Reshaping a nanobody against a Sporocytophaga protein

The target is a gliding motility-associated C-terminal domain-containing protein from Sporocytophaga sp., possibly just one domain of it.

Target sequence: ILTNLEGGLVFKPSNPAPNNVFKITVPNLSNTKLEVLNASGVTVYPESTFLQWDGKDTNGEACANGTYRFNIKVNGTVIYQGQLILKRM

The binder is a 122-residue nanobody with three binding loops, CDR1 to CDR3.

Starting sequence: EVQLQASGGGLVQAGGSLRLSCAASGSLSFGMVFAWYRQSPGKERELVAKSIFNYKEYADSVKGRFTISNDAAKNTVDLQMNSLKPEDTAVYYCNAQRFVPTPNQLKGSEVWGQGTQVTVSS

Here is the predicted structure of the unmutated complex.
């Protein structure tokens, strides 16, 4: 498993489109999904083949500034874990 | 600055076997997405095998004959080629996907190496 849990990615949903979403660009991989969790391990973006996250939780509410984790999964296996730092202006 | 080096090619009779190896020069930090491609003269490069962690895919023309594997000790990705046929003759290239953090994105970025010639005689 690859990890980038140190020095996470800064994500700024207040940026102008198209830089207002966090996205994963991967090669042609079958069944690739993105999942995002908050610092407490609670899922805020359930796994999805739509490889973008707009910084909103499952209720559509804006997620707070802070540290989040993301998983990239292929066929149910996590192949990459990373850290996001969400910053709204 | 990181380059992949494919090696292990050569001349072999039909029905024979070869093992190709793909290594990076310098300090190794491959992504977990590796692939082997091949190219015959006048044709486009085609996917042969892909390895994503424990998940593996193969072109239909090589299923059952070729096996992609990782050697963590050597930090290489190998392609074991068995039951070789003249149509397997090609230059074989390895490819690795690196995950590169950029603002708002995690991008996959491909790294290619120089090829190794495989020639299968009838």
């Amino acid at each position: 498993i690859l990890t980038n849990l140190e020095g996470g990615l800064v994500f700024k949903p207040s940026n102008p489109a198209p830089n207002n979403v966090f996205k994963i660009t991967v090669p042609n991989l079958s069944n690739t999904k993105l999942e995002v969790l908050n610092a407490s391990g609670v899922t805020v973006y359930p796994e999805s083949t739509f490889l973008q996250w707009d910084g909103k939780d499952t209720n559509g509410e804006a997620c707070a500034n802070g540290t989040y984790r993301f998983n990239i999964k292929v066929n149910g296996t996590v192949i990459y874990q990373g850290q996001l730092i969400l910053k709204r202006m | 600055e990181v380059q992949l080096q494919a090696s292990g090619g050569g001349l072999v009779q039909a029905g024979g076997s070869l093992r190709l190896s793909c290594a990076a020069s310098g300090s190794l930090s491959f992504g977990m997405v590796f692939a082997w491609y091949r190219q015959s003269p006048g044709k486009e490069r085609e996917l042969v095998a892909k390895s994503i962690f424990n998940y593996k895919e193969y072109a239909d023309s090589v299923k059952g004959r070729f096996t992609i594997s990782n050697d963590a000790a050597k930090n290489t990705v190998d392609l074991q080629m068995n039951s070789l046929k003249p149509e397997d003759t090609a230059v074989y290239y390895c490819n690795a996907q690196r995950f590169v953090p950029t603002p708002n994105q995690l991008k996959g970025s491909e790294v290619w190496g120089q090829g190794t010639q495989v020639t299968v005689s009838s």

The target site combines strands, around Leu9, Thr25 and Ile79, with loops, around Pro18, Pro27 and Asn75. Numbering is sequential along each chain, with no antibody scheme. All structures and binding effects here are computed predictions, not measurements. Each mutant is built from, and compared with, the best design so far, initially a nanobody with no reliably modelled position on the target.

Problem: In which direction do M32R, F34W and Q97W push predicted binding?

Solution: Upward, and this becomes the best design so far. A defined complex appears, with Trp97 in CDR3 lying against the target's Val26, Pro27, Asn28 and Leu29, a largely nonpolar stretch suited to a broad ring. In CDR1, Arg32 hydrogen-bonds to the backbone of target Leu2, while Trp34 makes no lasting contact. The three swaps share the credit.

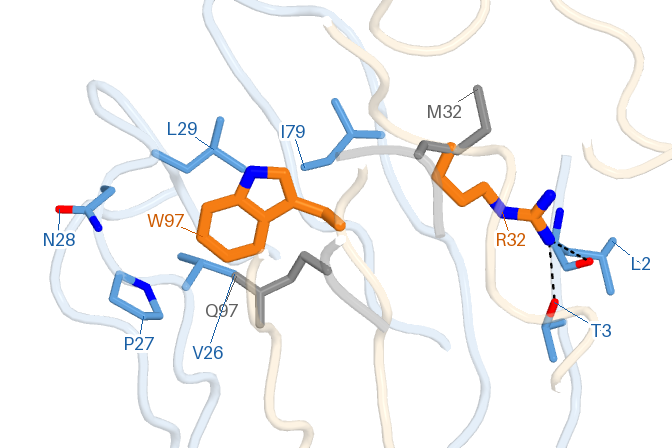
Q97W and M32R near target Leu2 and Val26 to Leu29, with old side chains gray, new ones orange and target residues blue. The close-ups each come from a single predicted structure, whose polar contacts are dashed; the text goes by what most predictions agree on, which may be fewer bonds.

Problem: True or false: L28G, Q105E and E110N change predicted binding very little.

Solution: False; it deteriorates, and the model cannot place the mutant reliably. Binder Leu28 has no steady target contact, Gln105 grazes target Leu9, Phe22 and Lys23, and Glu110 brushes Asn28. Such light contacts do not explain the loss.

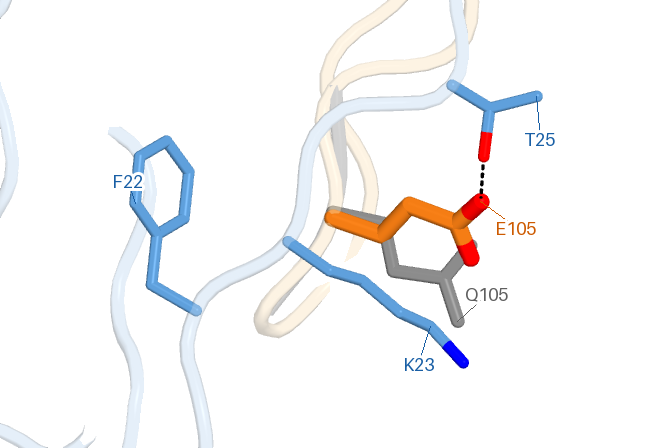
Q105E beside target Phe22, Lys23 and Thr25.

Problem: Before Y55R and P103G go on an order sheet, are they predicted to hurt binding?

Solution: No, they are essentially neutral and are not kept. In CDR2, tyrosine and arginine both skim target Asn75. In CDR3, Gly103 forms a backbone hydrogen bond with target Val10, which proline, lacking an amide hydrogen, only grazes. Binder Asn104 also gains a bond to the target's Pro18 backbone, and Leu106 reaches Leu9, without net benefit.

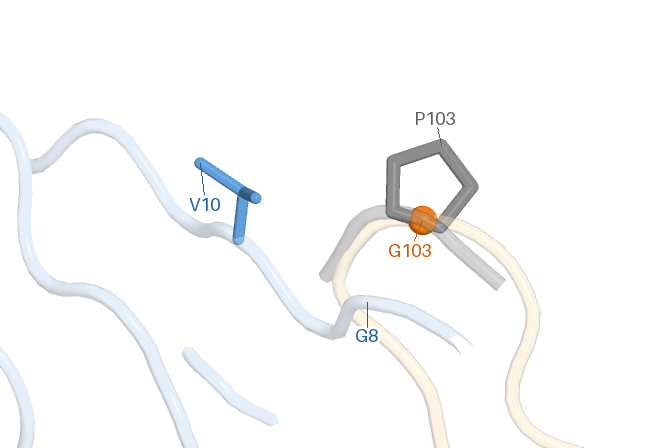
P103G beside target Gly8 and Val10.

Problem: Explain briefly how F99Y and N104W change predicted binding.

Solution: They erode it severely, leaving no dependable complex. Both alter CDR3, where Phe99 nestles among target Val26, Ile72, Ile79 and Tyr80, and Asn104 hydrogen-bonds to the backbone of Val21 and Lys23. A hydroxyl may be unwelcome in the greasy patch, and tryptophan may be too bulky for the asparagine's place.

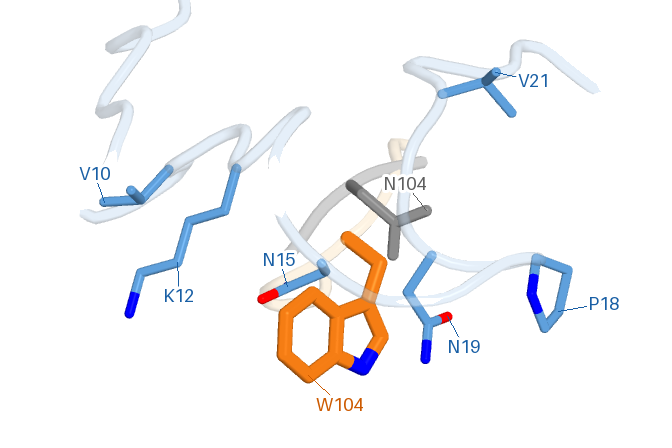
N104W near target Pro18, Asn19 and Val21.

Problem: True or false: the P103V, N104D, K107S mutant is predicted to bind less tightly than the best design so far.

Solution: True, and its placement becomes uncertain. Binder Pro103 and Lys107 touch the target only lightly. Aspartate keeps Asn104's shape but cannot donate a side-chain hydrogen bond, so it may lose the link to target Val21, though the swaps cannot be separated.

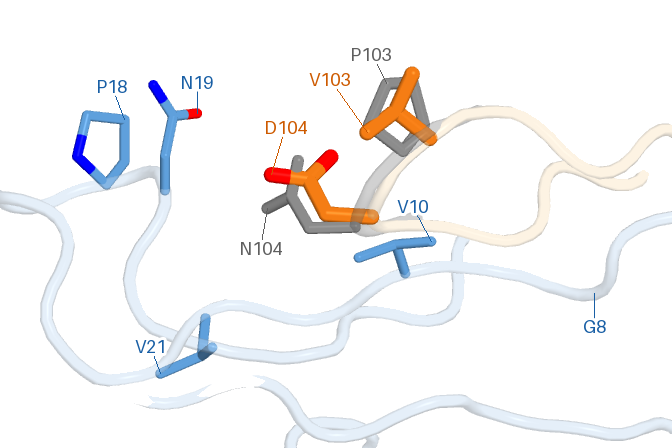
N104D and P103V near target Gly8, Val10 and Val21.

Problem: Comment on whether Y55E and G108L favor or disfavor predicted binding.

Solution: They disfavor it. Glu55 still skims target Asn75. In CDR3, Leu108 keeps glycine's backbone bond to target Thr25 and adds packing on Val26 and Leu29, while binder Lys107 settles against Thr25. However, binder Trp97 loses Val26 and Asn28, and Val33 loses Ile79. The leucine may compete with its neighbors for space.

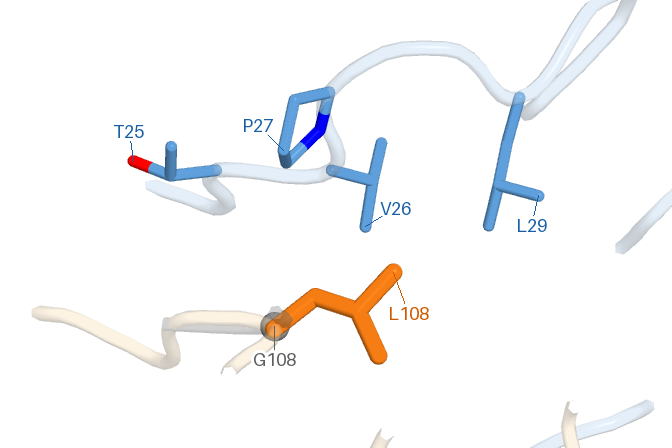
G108L beside target Thr25, Val26, Pro27 and Leu29.

Problem: Which way do R32P, I52S and L106G move predicted binding?

Solution: Sharply downward, with no trustworthy complex. Proline removes the arginine that bonds to target Leu2, and serine replaces the CDR2 isoleucine covering Val74 and Ile79. Binder Leu106 pairs its backbone with target Lys23 and Thr25 and rests its side chain on Ile24, Phe70 and Tyr80. Glycine cannot fill that space, so lost hydrophobic packing probably contributes.

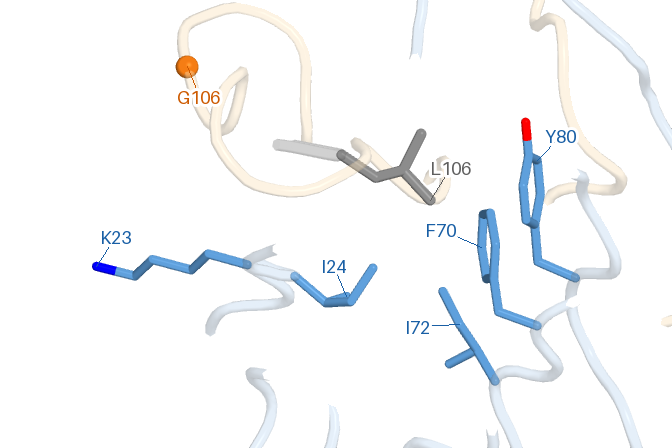
L106G, laid onto the earlier design's pose, near target Ile24, Phe70 and Tyr80.

Problem: True or false: Q105E alone changes predicted binding very little.

Solution: True, and it is not kept. Where glutamine makes glancing contact, glutamate leans on target Lys23 and hydrogen-bonds to Thr25. Binder Phe53 also reaches Leu2, and Asn104 reaches Asn19. The cost of stripping water from a charge may offset these gains. The earlier loss with Q105E therefore probably involves L28G or E110N.

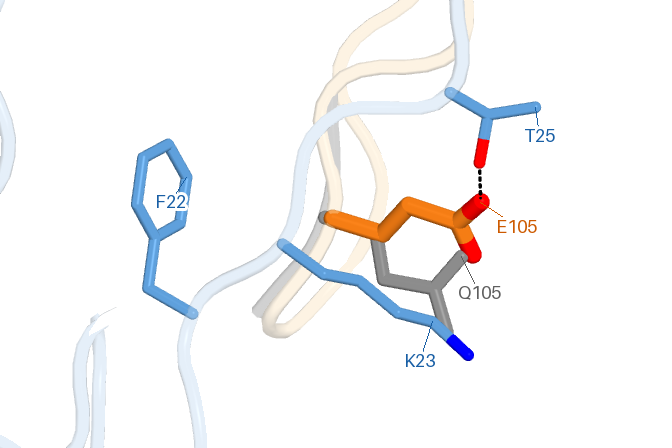
Q105E next to target Phe22, Lys23 and Thr25.

Problem: Before G108R is ordered, is it expected to hurt binding?

Solution: Yes, predicted binding suffers greatly, and the model finds no secure fit. Binder Gly108 lies backbone to backbone with target Thr25. Together with the leucine mutant, this single swap suggests that a large side chain here crowds the interface.

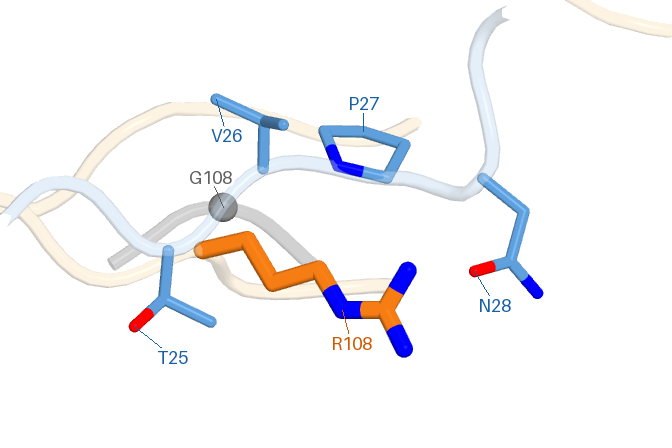
G108R near target Thr25, Val26, Pro27 and Asn28.

Problem: What do I52T and F99L do to predicted binding?

Solution: They erode it, and the binding position is no longer clear. Threonine brings a hydroxyl to the target's Val74 and Ile79, while leucine offers less surface than Phe99 to the patch around Ile72 and Tyr80. Either could loosen the hydrophobic fit.

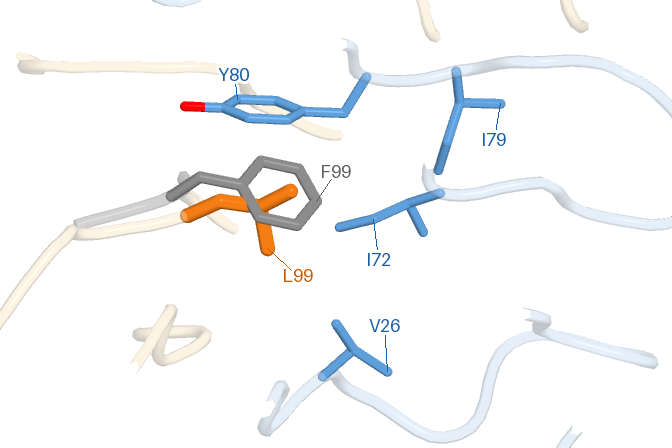
F99L among target Val26, Ile72, Ile79 and Tyr80.

Problem: True or false: the Y55R, F99M, P103L mutant has weaker predicted binding than the best design so far.

Solution: True, and it has no convincing placement. Binder Tyr55 and Pro103 are marginal contacts, so suspicion falls on Phe99, whose flat ring may suit the target's Val26 and Ile79 better than flexible methionine does. That swap is not isolated, however.

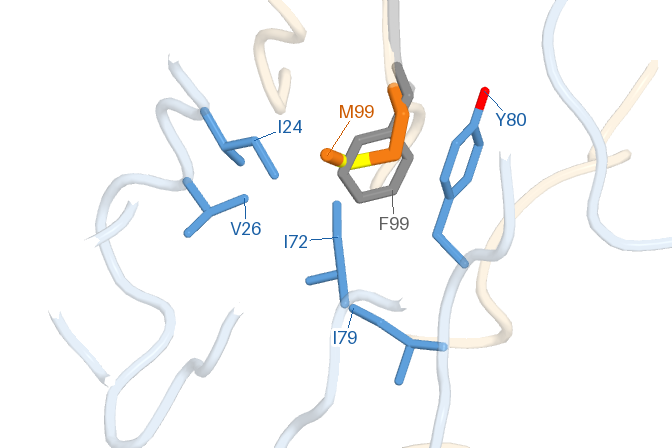
F99M among target Ile24, Val26, Ile72, Ile79 and Tyr80.

Problem: Do I52K, F99M and L106M favor or disfavor binding in the model?

Solution: They strongly disfavor it, and no reliable complex forms. Lysine brings a charge to the target's nonpolar Val74 and Ile79. The methionines preserve the greasiness of binder Phe99 and Leu106 but change their shapes, which may matter around target Tyr80.

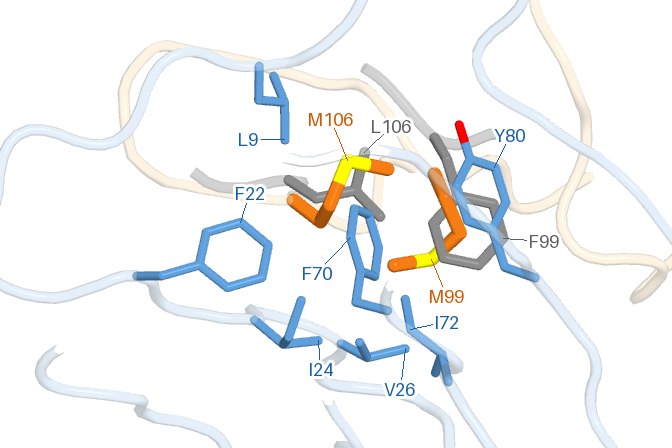
L106M and F99M near target Ile24, Val26, Phe70 and Tyr80.

Problem: In which direction do R32M and L106F push predicted binding?

Solution: Downward, with the placement again in doubt. Restoring the binder's Met32 removes the side chain that can bond to target Leu2. Phenylalanine may also be too large for Leu106's seat against target Ile24, Phe70 and Tyr80.

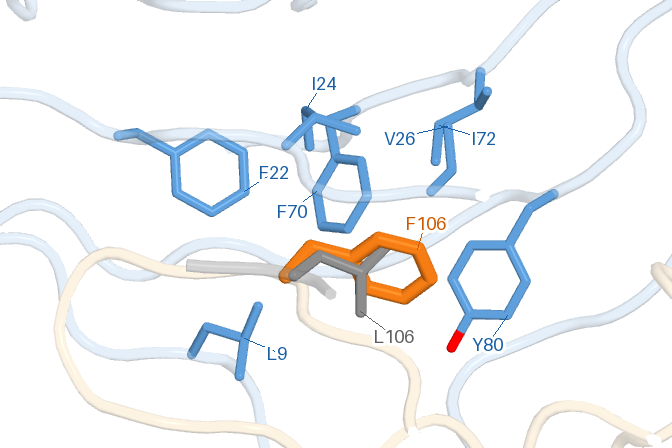
L106F near target Ile24, Phe70 and Tyr80.

Problem: True or false: F53Y, T102V and L106D leave predicted binding nearly unchanged.

Solution: False; it deteriorates steeply, and no credible fit remains. Binder Phe53 in CDR2 rests on target Val78 and Ile79, while Thr102 in CDR3 skims Gly8 and Leu9. The likeliest problem is aspartate's charge in Leu106's hydrophobic seat, though the other swaps may contribute.

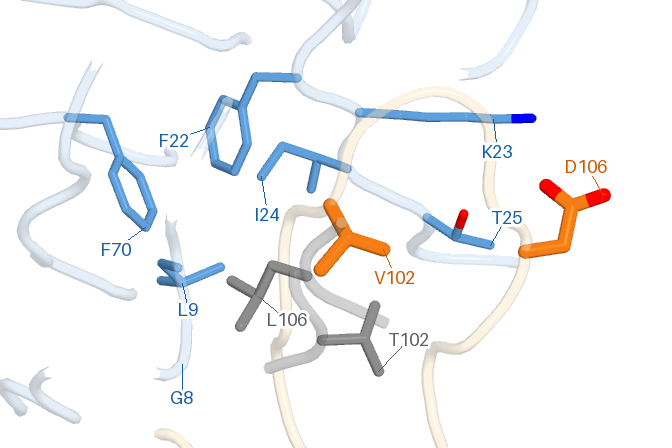
L106D and T102V, laid onto the earlier design's pose, near target Gly8, Leu9, Ile24 and Phe70.

Problem: Before F53G and P103G go on an order sheet, are they predicted to hurt binding?

Solution: No, they help, giving a new best design so far. Gly53 gives up the ring's packing on target Val78 and Ile79 and only brushes Thr77, but binder Arg32 now pairs its backbone with Ile79. Gly103 again bonds to target Val10, Asn104 gains Pro18, and Leu106 gains Phe22. Removing the ring may let CDR1 settle closer, although F53G is not tested alone.

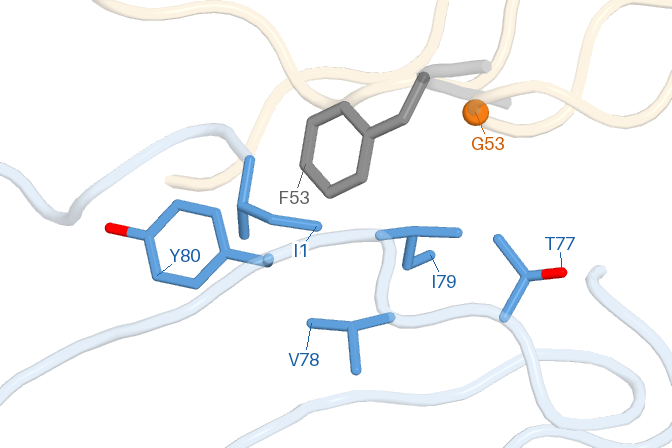
F53G near target Thr77, Val78 and Ile79.

Problem: Explain briefly how F99Y and L106I alter predicted binding.

Solution: They erode it. Tyr99 keeps target Val26 but loses Ile72, Ile79 and Tyr80, consistent with a hydroxyl fitting poorly there. Ile106 retains both backbone bonds and its packing on Phe70 and Tyr80, trading Phe22 and Ile72 for Leu9 and Ile24. Binder Arg32 also loses its backbone bond to Ile79.

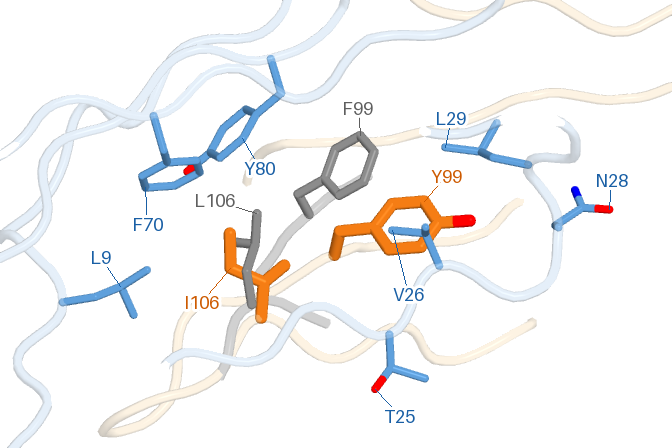
L106I and F99Y near target Leu9, Val26, Phe70 and Tyr80.

Problem: True or false: the Y55R mutant is predicted to bind less tightly than the best design so far.

Solution: False; it is predicted to bind more tightly and is carried forward. Binder Tyr55 has no lasting contact in this design, whereas the long, polar arginine just reaches target Asn75. So light a touch hardly explains the gain. The swap's earlier appearances bring no improvement, so its value may depend on the surrounding residues.

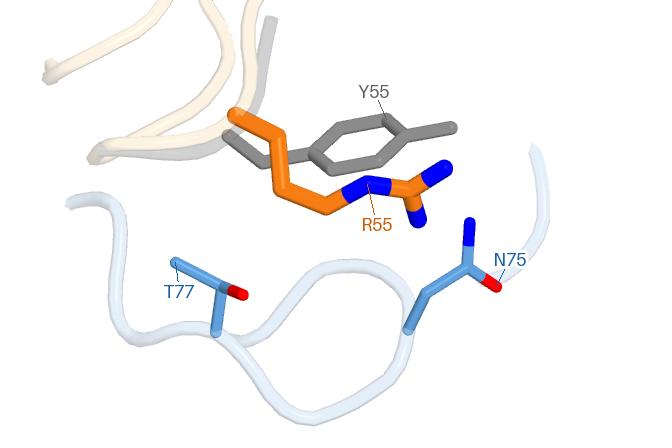
Y55R near target Asn75 and Thr77.

Problem: Comment on whether F30W, W97L and K107T favor or disfavor predicted binding.

Solution: They favor it, and all three are kept. In CDR1, Trp30 grazes target Thr3 as well as Tyr80. Leu97 retains only Pro27 from tryptophan's broad contact, and Thr107, like lysine, skims Thr25. Binder Asn104 gains Asn19 and Gln105 gains Lys23, while Pro101 loses Leu9, Gly103 loses its Val10 bond and Asn104 loses Phe11. CDR3 seems to shift, but these mixed changes give no clear explanation.

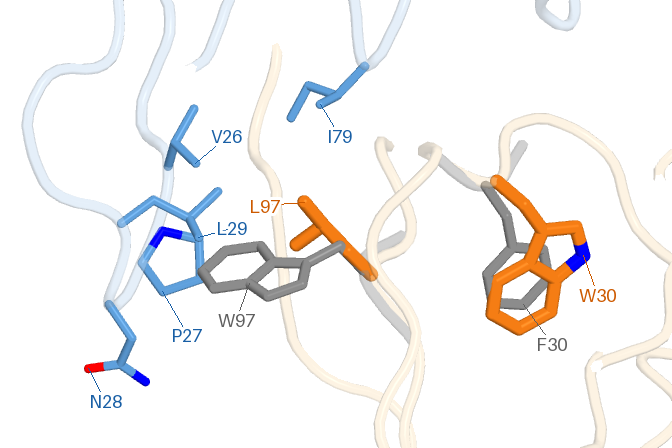
W97L and F30W near target Val26 to Leu29 and Ile79.

Problem: Which way does L97M move predicted binding?

Solution: Nowhere; it stays about level, so leucine remains. Methionine exchanges contact with target Pro27 for Val26 and Leu29, suggesting that this loop accepts more than one nonpolar shape.

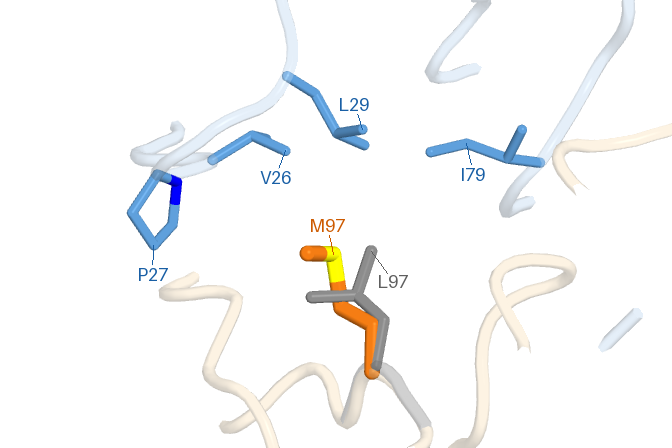
L97M near target Val26, Pro27 and Leu29.

The best design overall carries F30W, M32R, F34W, F53G, Y55R, Q97L, P103G and K107T. Its predicted binding is far better than the starting nanobody's, and its interface is modelled with confidence.

Final sequence: EVQLQASGGGLVQAGGSLRLSCAASGSLSWGRVWAWYRQSPGKERELVAKSIGNRKEYADSVKGRFTISNDAAKNTVDLQMNSLKPEDTAVYYCNALRFVPTGNQLTGSEVWGQGTQVTVSS

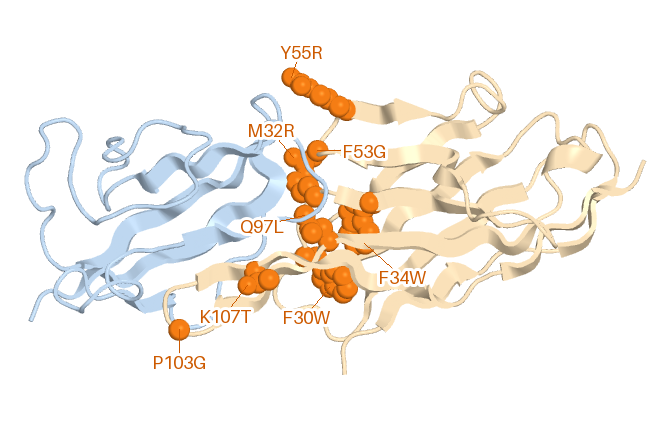
The final complex, with the target pale blue, the binder pale orange and side chains that differ from the start as orange spheres.

The predictions favor a CDR3 that lies along the target's strand, with binder Asn104, Leu106 and Gly108 making backbone hydrogen bonds to Lys23 and Thr25. They favor a small hydrogen-bond donor at 104 for the target's Pro18 and Val21 backbone, and glycine at 108. Binder Phe99 covers target Val26, Ile72, Ile79 and Tyr80, and Leu106 sits on Phe70 and Tyr80. Every mutant replacing either fares worse, though always with other swaps present.

Around this core, the models favor nonpolar binder residues at 33, 52 and 97, facing target Leu29 and Ile79, Val74, and Pro27 respectively. In the final complex, binder Arg32 pairs its backbone with target Ile79, Arg55 bonds to the Asn75 backbone, and Gln105 rests on Lys23. The predictions argue against bulk at 108, polar or charged groups at 52, 99 and 106, and assuming that an added contact means a better design.